The target is an HNH nuclease domain-containing protein from Bacillota. Its binding site combines helices and loops, with an acidic, tyrosine-rich stretch lying beside a segment near the C-terminus.

Target sequence: MFDYYHRKWKKKQKHILRLDKYKDRVAAMYGRTEEATTVHHIYPAEEYPEYAWCDWNLISVSQGSHNKLENRKTGELTVLGRQLMDITIPGRDWRNKA

The starting binder is an antibody Fv: VH: DVQLQESGPSLVKPSQTLSLTCSVTGDSTRSNRWSWIRKFPGNRLEYMGYVIGRGFTQYNPSLKSRISITRDTSKNQYYLDLNSVTTEDTATYYCANISTSYWGQGTLVTVSA VL: DIVLTQSPATLSVTPGNSVSLSCRASQSVSSYMHWYQQKSHESPRLLIKANNKLMSGIPSRFSGSGSGTDFTLSINSVETEDFGMYFCQQISDMQRTFGGGTKLEIK

The predicted pose of the binder on its target:
Amino acid sequence: MFDYYHRKWKKKQKHILRLDKYKDRVAAMYGRTEEATTVHHIYPAEEYPEYAWCDWNLISVSQGSHNKLENRKTGELTVLGRQLMDITIPGRDWRNKA
Amino acid sequence: DVQLQESGPSLVKPSQTLSLTCSVTGDSTRSNRWSWIRKFPGNRLEYMGYVIGRGFTQYNPSLKSRISITRDTSKNQYYLDLNSVTTEDTATYYCANISTSYWGQGTLVTVSA
Amino acid sequence: DIVLTQSPATLSVTPGNSVSLSCRASQSVSSYMHWYQQKSHESPRLLIKANNKLMSGIPSRFSGSGSGTDFTLSINSVETEDFGMYFCQQISDMQRTFGGGTKLEIK
Repeated sequence: MFDYYHRKWKKKQKHILRLDKYKDRVAAMYGRTEEATTVHHIYPAEEYPEYAWCDWNLISVSQGSHNKLENRKTGELTVLGRQLMDITIPGRDWRNKA
Repeated sequence: DVQLQESGPSLVKPSQTLSLTCSVTGDSTRSNRWSWIRKFPGNRLEYMGYVIGRGFTQYNPSLKSRISITRDTSKNQYYLDLNSVTTEDTATYYCANISTSYWGQGTLVTVSA
Repeated sequence: DIVLTQSPATLSVTPGNSVSLSCRASQSVSSYMHWYQQKSHESPRLLIKANNKLMSGIPSRFSGSGSGTDFTLSINSVETEDFGMYFCQQISDMQRTFGGGTKLEIK
């Protein structure tokens, strides 16, 4: 199991939130501005440990967006979570090419 | 009801490219993770690599740049090419979706002069 | 490179008794360990993923435990259908290394 409580992860999570300027990047895809409070693994860490620490696999979200992407009790991806995974190309920097 | 089936030559000469096809029914190669695994004589297993639905691949570093895994979603197939084979590549080759535990039956490929 | 050492190489057991199969990693793999069964003339079957998650359709007599470098597959009350080869596999890196296997055979 991925250790979401490890200090190394807490540091990475804070870094990703800063990289995303504490904005929910999923809400932004739908034209909404919302604050991000957590970081979601696009490709699940348990199935893709090789991607678990990659910036392209980490996306800042609000709790509302996180609940839409992942079942809170099971940790499994919802249909929307799978759709986000399916459009995300490993290794491609989607975050910032202005 | 997902089924995977390997096909390809059973005999390949050293220095040639080993080419195998995995045909998938009951699921789409456009999504999920599709792997190749091989079993050497003596019951040693080796993970070779995978392709995911958008065509991205990850390979076992031990196979270096000899391996290529590709797919054709219109035929619902994915492929293994292993270049510059030697007798040490003699093995039973499996295609699999490991996370759902769907495997092909395996195909023995012998590399011999 | 991560090396997995399975022990024993062969384990003889009378049906009804319980067994434990060992897998030791040369470096920590956290909980990234899979366990497989392979019977003669069959494809491998995933029994347990992520150390302790039993796959659908696998009997509850199978369980996994451990973390880091030392992992155990336990079979409570072995049945005749359980005889065959068992492999561990680490998935913490792209080598996704398999252990050498343990043969479970009737005593």

All the complexes are modeled, and every binding outcome is predicted from them, not measured. H: and L: mark the binder's heavy and light chains, target residues have no prefix, and numbering is sequential along each chain.

Round 1 tries H:Y50→L and H:F56→Y in CDR-H2. H:Y50 hydrogen-bonds to E50 and Y51, while H:F56 rests against P90. If you make these mutations, predicted binding goes down. The variant has no reliable pose, but leucine cannot form the tyrosine's hydrogen bonds, which may explain the loss.

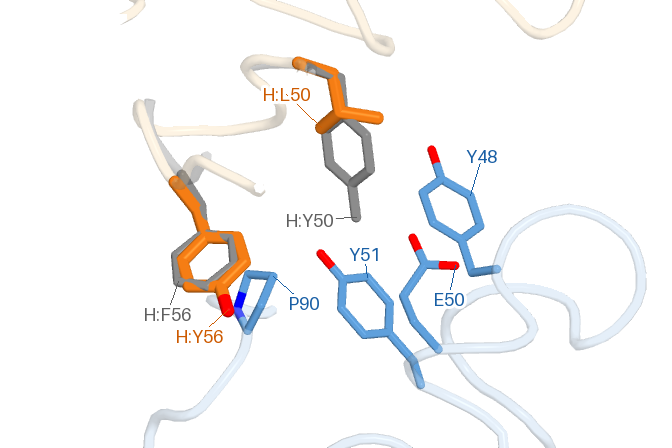
H:Y50→L and H:F56→Y overlaid on the earlier pose, with old side chains gray, new ones orange, and target residues Y48, E50, Y51 and P90 blue. These views use one predicted model apiece and draw its polar contacts as dashes; some don't hold up in repeat predictions, and the text doesn't count them.

Round 2 combines H:R33→Y, L:Y32→V and L:R96→Y. H:R33 forms a salt bridge with E47, as L:R96 does with E50, and L:Y32 meets P49 and the A45 backbone. Predicted binding is greatly diminished. The new contacts are uncertain, though removing positive charges that face glutamates is a likely cost.

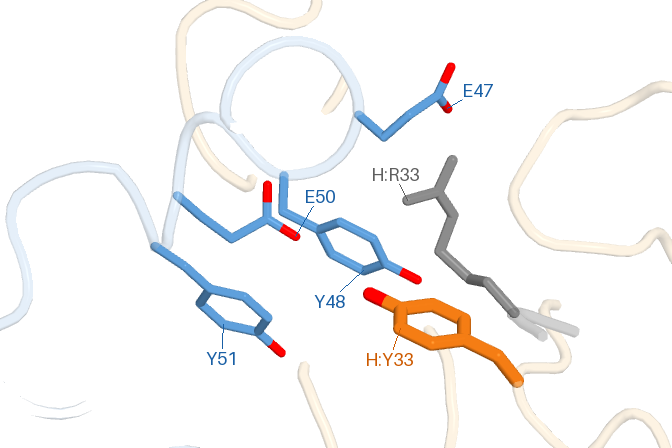
H:R33→Y overlaid on the earlier pose, near E47, Y48 and E50.

Round 3 makes H:S31→E, H:R54→F, L:K53→E and L:R96→G. The original heavy-chain residues graze D86, L:K53 lies against M1, and L:R96 pairs with E50. Versus the starting design, the variant is predicted to bind far worse. It cannot be placed reliably. Every mutation makes the binder more negative, which probably suits this acidic site poorly.

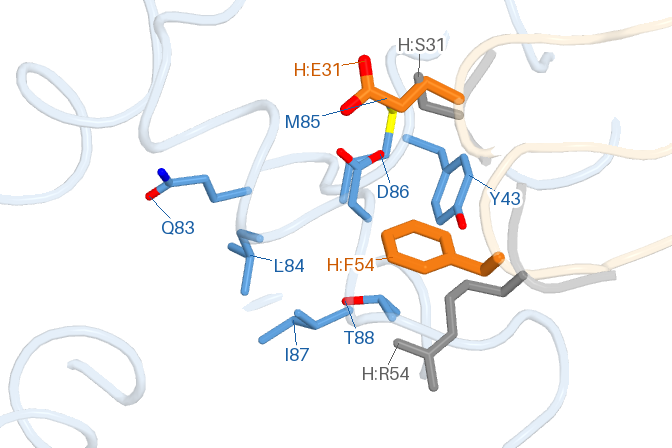
H:R54→F and H:S31→E overlaid on the earlier pose, near Y43, D86 and I87.

Round 4 brings H:Y50→F, L:S31→T, L:Y32→E and L:I91→L. H:Y50 bonds to E50 and Y51, L:S31 touches M1, and L:Y32 and L:I91 sit against P49. With these mutations, computed binding drops sharply. No dependable pose emerges. Losing the H:Y50 hydroxyl could hurt, as could replacing a ring beside P49 with an acid.

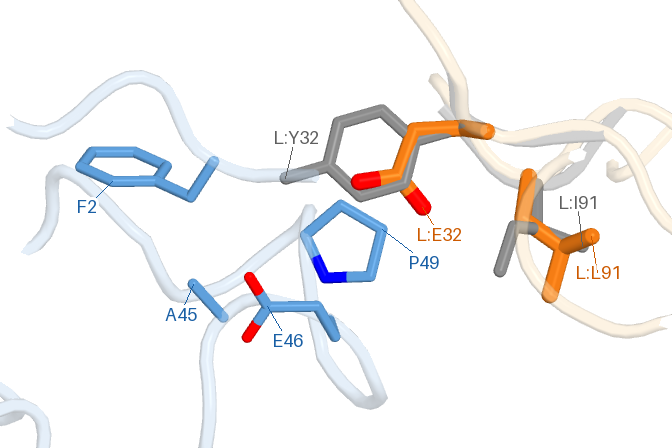
L:Y32→E and L:I91→L overlaid on the earlier pose, near A45, E46 and P49.

Round 5 examines H:S31→G, H:F56→Y and L:R96→S, at residues that respectively skim D86, touch P90 and pair with E50. Modeled binding is much diminished, and the geometry is unresolved. As in rounds 2 and 3, the lost L:R96 salt bridge is a suspect.

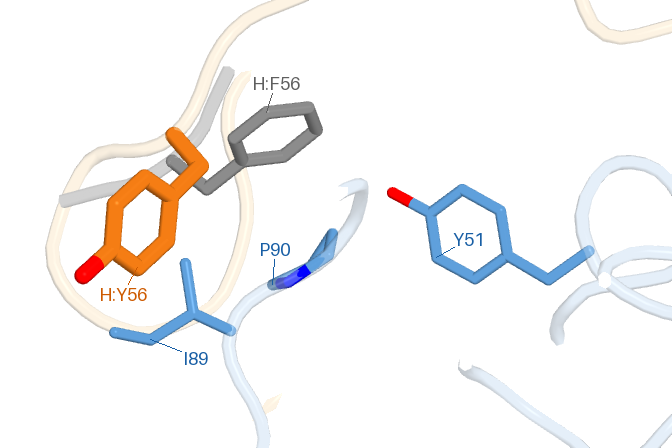
H:F56→Y with target residues Y51, I89 and P90.

Round 6 tries H:N32→G in CDR-H1 and H:R54→N in CDR-H2. H:N32 only brushes R82, and H:R54 makes glancing contact with D86, I87 and I89. Versus the start, the pair is predicted to bind better, and both mutations carry forward. H:N54 hydrogen-bonds to Y43 and the T88 backbone, while H:G32 grazes D86. H:S31 also gains a hydrogen bond to D86, and L:Y32 reaches M1. The short amide seems to fit this loop better than a long arginine, although the glycine may contribute too.

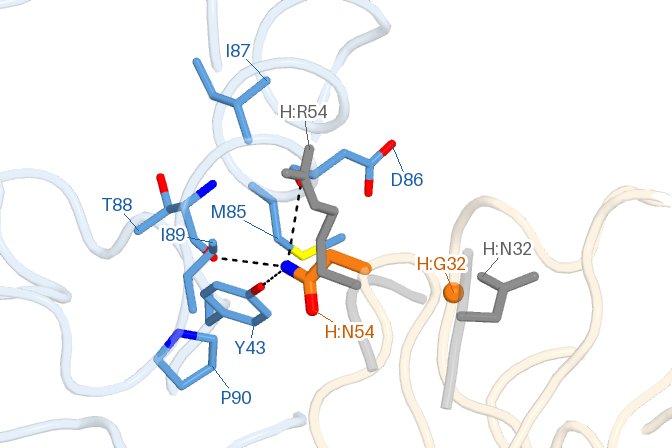
H:R54→N and H:N32→G with target residues Y43, D86 and T88.

Round 7 makes H:Y50→H, H:I52→V, H:F56→W and L:R96→G. H:Y50 and L:R96 both hold E50, H:I52 lies against Y43 and P90, and H:F56 against Y51 and P90. If you make all four, predicted binding falls far below that of the best design so far. With no trustworthy pose, disturbing both partners of E50 is only a plausible cause.

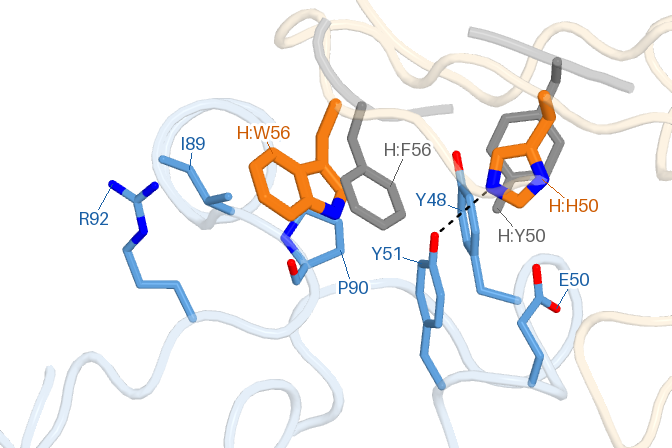
H:F56→W and H:Y50→H with target residues E50, Y51 and P90.

Round 8 examines H:S31→G, H:G32→I, H:R33→Y and H:Q58→L. H:S31 bonds to D86, H:R33 engages E47 and Y48, and H:G32 and H:Q58 skim D86 and Y51 respectively. Expected binding is severely reduced. The new arrangement is unclear, but CDR-H1 gives up both a hydroxyl and a positive charge, probably loosening its hold on the target's acids.

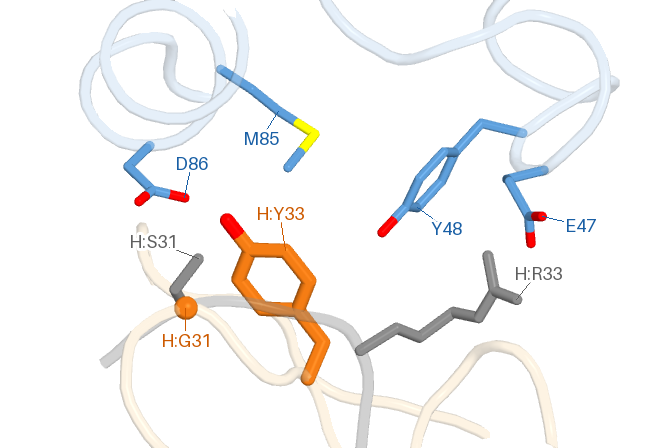
H:R33→Y and H:S31→G overlaid on the earlier pose, near E47, Y48 and D86.

Round 9 pairs H:Y50→F with L:S92→F. The tyrosine touches Y48 and bonds to E50 and Y51, while the CDR-L3 serine just reaches P49. Versus the best design so far, predicted binding is far worse, and the pose is in doubt. Phenylalanine keeps the ring of H:Y50 without its hydroxyl, suggesting that the hydrogen bonds matter, though the bulk of L:F92 could also be responsible.

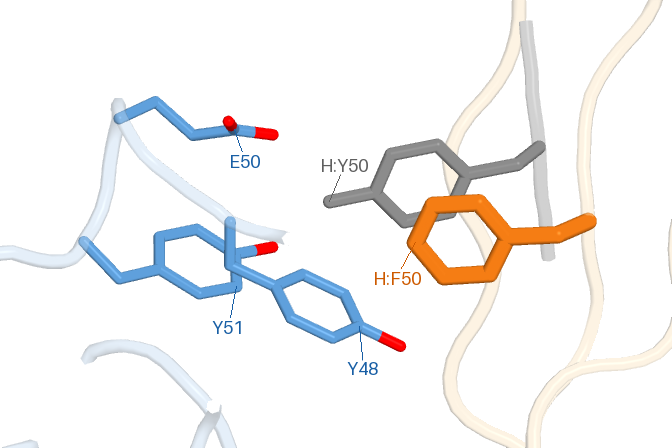
H:Y50→F with target residues Y48, E50 and Y51.

Round 10 brings H:T29→I, H:I52→L and L:S92→T. H:T29 has no lasting target contact, H:I52 sits against Y43 and P90, and L:S92 grazes P49. If you make these mutations, predicted binding goes up, so all three are kept. H:L52 retains the same partners, L:T92 brushes E50, and H:I29 stays out of contact. L:I91 regains its packing against P49, while H:Y50 loses Y48, and L:S31 and L:Y32 ease away from M1. Subtle repacking may help, but these contacts do not clearly explain the gain.

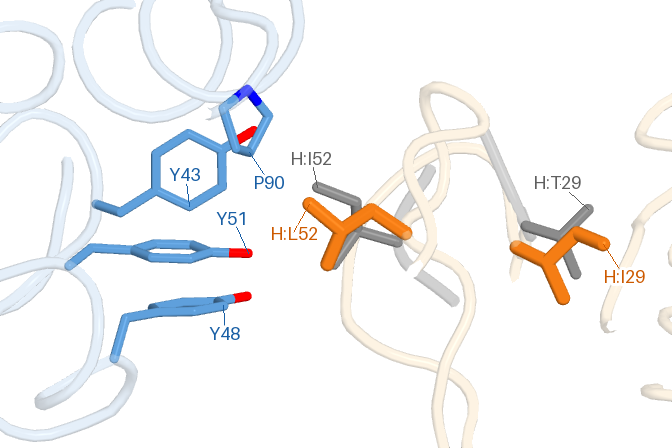
H:I52→L and H:T29→I with target residues Y43, Y48 and P90.

Round 11 examines H:N54→D and H:S99→Y. H:N54 now bonds to Y43 and the backbones of D86 and T88, and rests on I89. H:S99, in CDR-H3, skims E47. Computed binding is greatly diminished, with no reliable placement. Aspartate cannot donate hydrogen bonds to backbone carbonyls as asparagine can, and it may repel D86. The large tyrosine could also interfere.

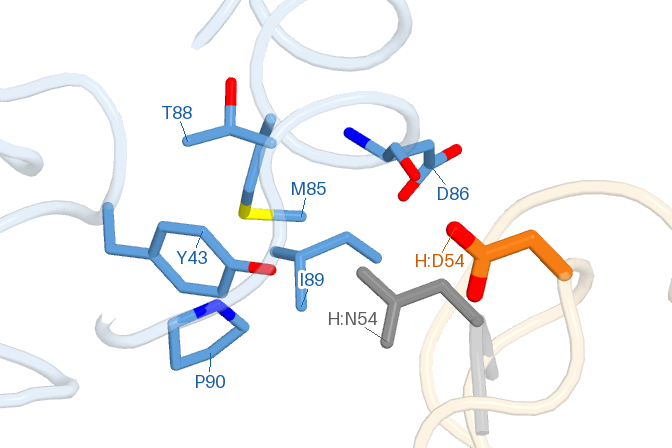
H:N54→D with target residues Y43, D86, T88 and I89.

Round 12 makes H:R30→P, H:R33→Y, H:L52→E and H:N54→H. H:R30 grazes D86, H:R33 engages E47, Y48 and E50, and H:L52 and H:N54 meet Y43 and the loop around I89. Against the best design so far, this variant is expected to bind far worse. Its contacts cannot be assigned, but losing H:R33 and putting an acid against P90 both look costly.

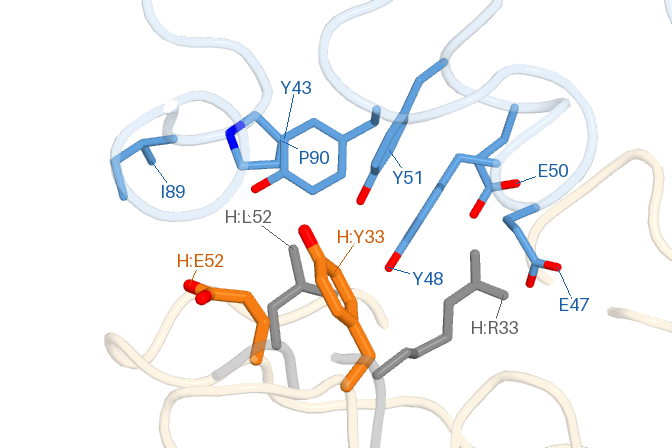
H:R33→Y and H:L52→E overlaid on the earlier pose, near Y43, E47, Y48 and P90.

Round 13 tries H:I98→D and H:T100→K in CDR-H3, with L:M94→P and L:Q95→P in CDR-L3. Of the old residues, only L:M94 has a steady contact, a faint one with E50. With these mutations, predicted binding rises, and all four carry forward. L:P94 packs against E50, while H:D98 and L:P95 stay off the target. H:K100 lies near R82, a like-charge pairing that would normally be unfavorable. The prolines may stiffen the loop that presents L:R96, but no single mutation can take the credit.

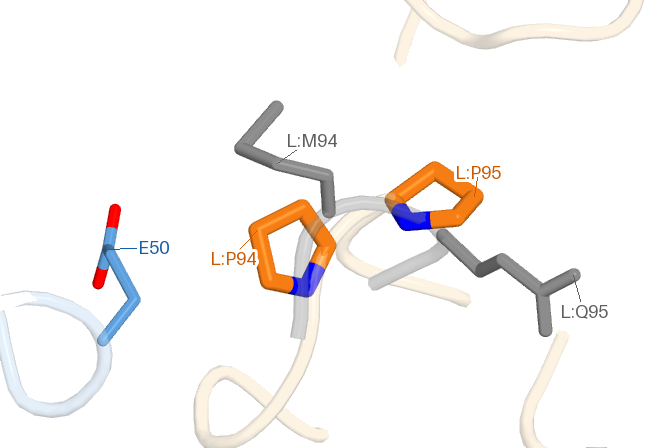
L:M94→P and L:Q95→P with target residue E50.

Round 14 examines H:R33→Q, H:F56→L, L:S31→H and L:Y32→H. H:R33 holds Y48 and the E47 backbone, H:F56 and L:Y32 cover P90 and P49 respectively, and L:S31 brushes M1. Predicted binding is strongly reduced, and the pose is uncertain. Aromatic rings stack well on prolines, so replacing these two may add to the cost of losing the arginine.

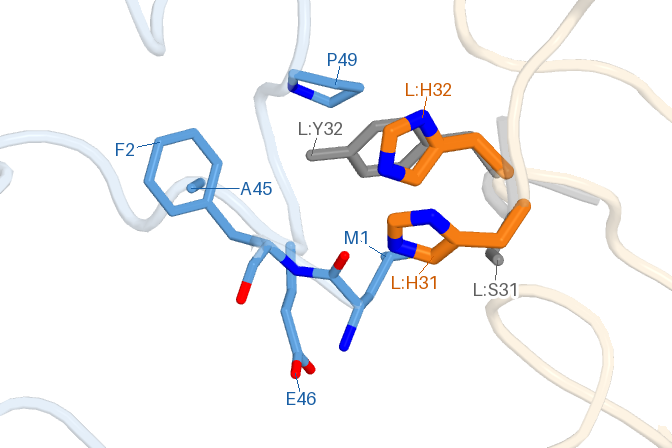
L:Y32→H and L:S31→H overlaid on the earlier pose, near M1, A45 and P49.

Round 15 combines H:R33→K, H:Y50→M, H:L52→R and H:N54→Y. H:R33 bonds to the E47 backbone, H:Y50 to E50 and Y51, and H:N54 to Y43, D86 and T88, while H:L52 nestles against Y43, Y48 and P90. Versus the best design so far, modeled binding is far worse. No convincing complex emerges, perhaps because so much hydrogen bonding and packing changes at once.

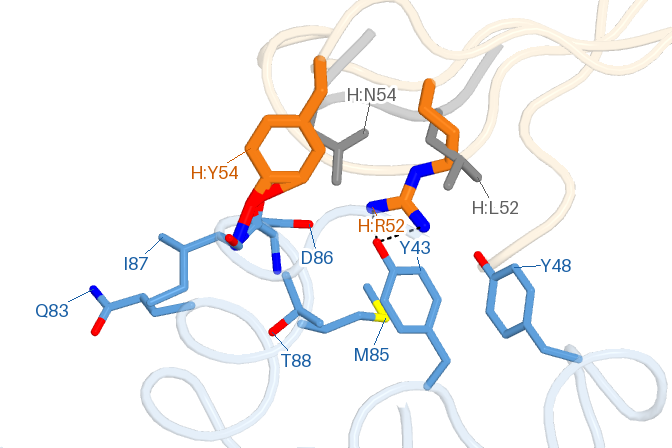
H:N54→Y and H:L52→R with target residues Y43, Y48, D86 and T88.

Round 16 makes H:S31→T, H:S99→E and L:Y32→F. H:S31 touches R82 and bonds to D86, H:S99 grazes E47, and L:Y32 rests on P49. If you make these mutations, predicted binding goes down steeply. H:T31 touches D86 without the hydrogen bond, H:E99 bonds to Y48, L:F32 meets E46 and P49, and L:K53 picks up M1. The lost bond to D86, or an added acid near E47, may outweigh the new contacts.

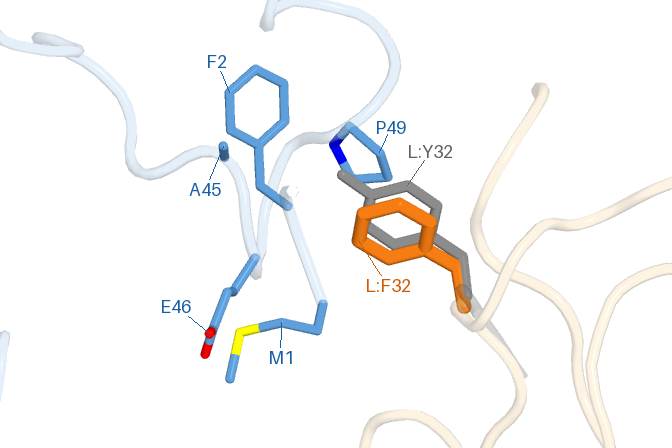
L:Y32→F with target residues A45, E46 and P49.

Round 17 examines H:S31→N, L:N51→A and L:T92→V. H:S31 engages R82 and D86, L:N51 has no steady partner, and L:T92 skims P49 and E50. Computed binding is greatly diminished. H:N31 only grazes R82 and D86, L:A51 stays clear, L:V92 packs against P49, and H:Y50 loses its bond to E50. Together with round 16, this suggests that a small serine is best placed to bond to D86, though neither round isolates it.

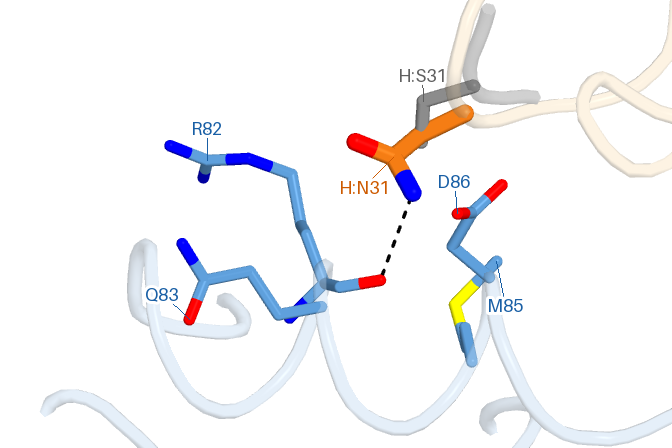
H:S31→N with target residues R82, M85 and D86.

The best design overall comes from round 13 and is predicted to bind far better than the start. It carries H:T29→I, H:N32→G, H:I52→L, H:R54→N, H:I98→D, H:T100→K, L:S92→T, L:M94→P and L:Q95→P.

Final sequence: VH: DVQLQESGPSLVKPSQTLSLTCSVTGDSIRSGRWSWIRKFPGNRLEYMGYVLGNGFTQYNPSLKSRISITRDTSKNQYYLDLNSVTTEDTATYYCANDSKSYWGQGTLVTVSA VL: DIVLTQSPATLSVTPGNSVSLSCRASQSVSSYMHWYQQKSHESPRLLIKANNKLMSGIPSRFSGSGSGTDFTLSINSVETEDFGMYFCQQITDPPRTFGGGTKLEIK

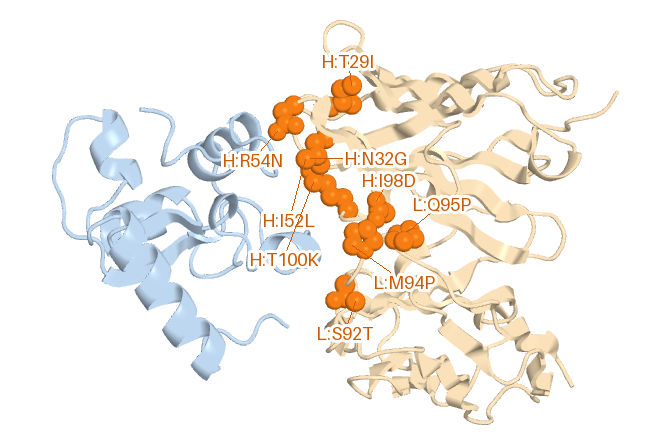
The whole final complex, with the target pale blue, the binder pale orange, and side chains that differ from the start as orange spheres.

Against this target, the predictions favor positive charges and hydrogen-bond donors facing the acidic stretch. L:K53 pairs with E46, the framework residue L:K49 with E47, and L:R96 with E50, while H:R33 holds the E47 backbone and the H:Y50 hydroxyl reaches E50 and Y51. Around D86 and T88, they favor small, neutral polar side chains, namely H:S31 and H:N54. The target's prolines take aromatic or aliphatic partners: H:L52 and H:F56 at P90, and L:Y32 and L:I91 at P49. Prolines just before L:R96 may also help.

The predictions disfavor variants that replace H:R33 or L:R96, add acids beside the target's own, or remove the H:Y50 hydroxyl. Because mutations always come in groups here, each single-position preference is an inference, but even conservative swaps deserve caution where they disturb a hydrogen bond to E50 or D86.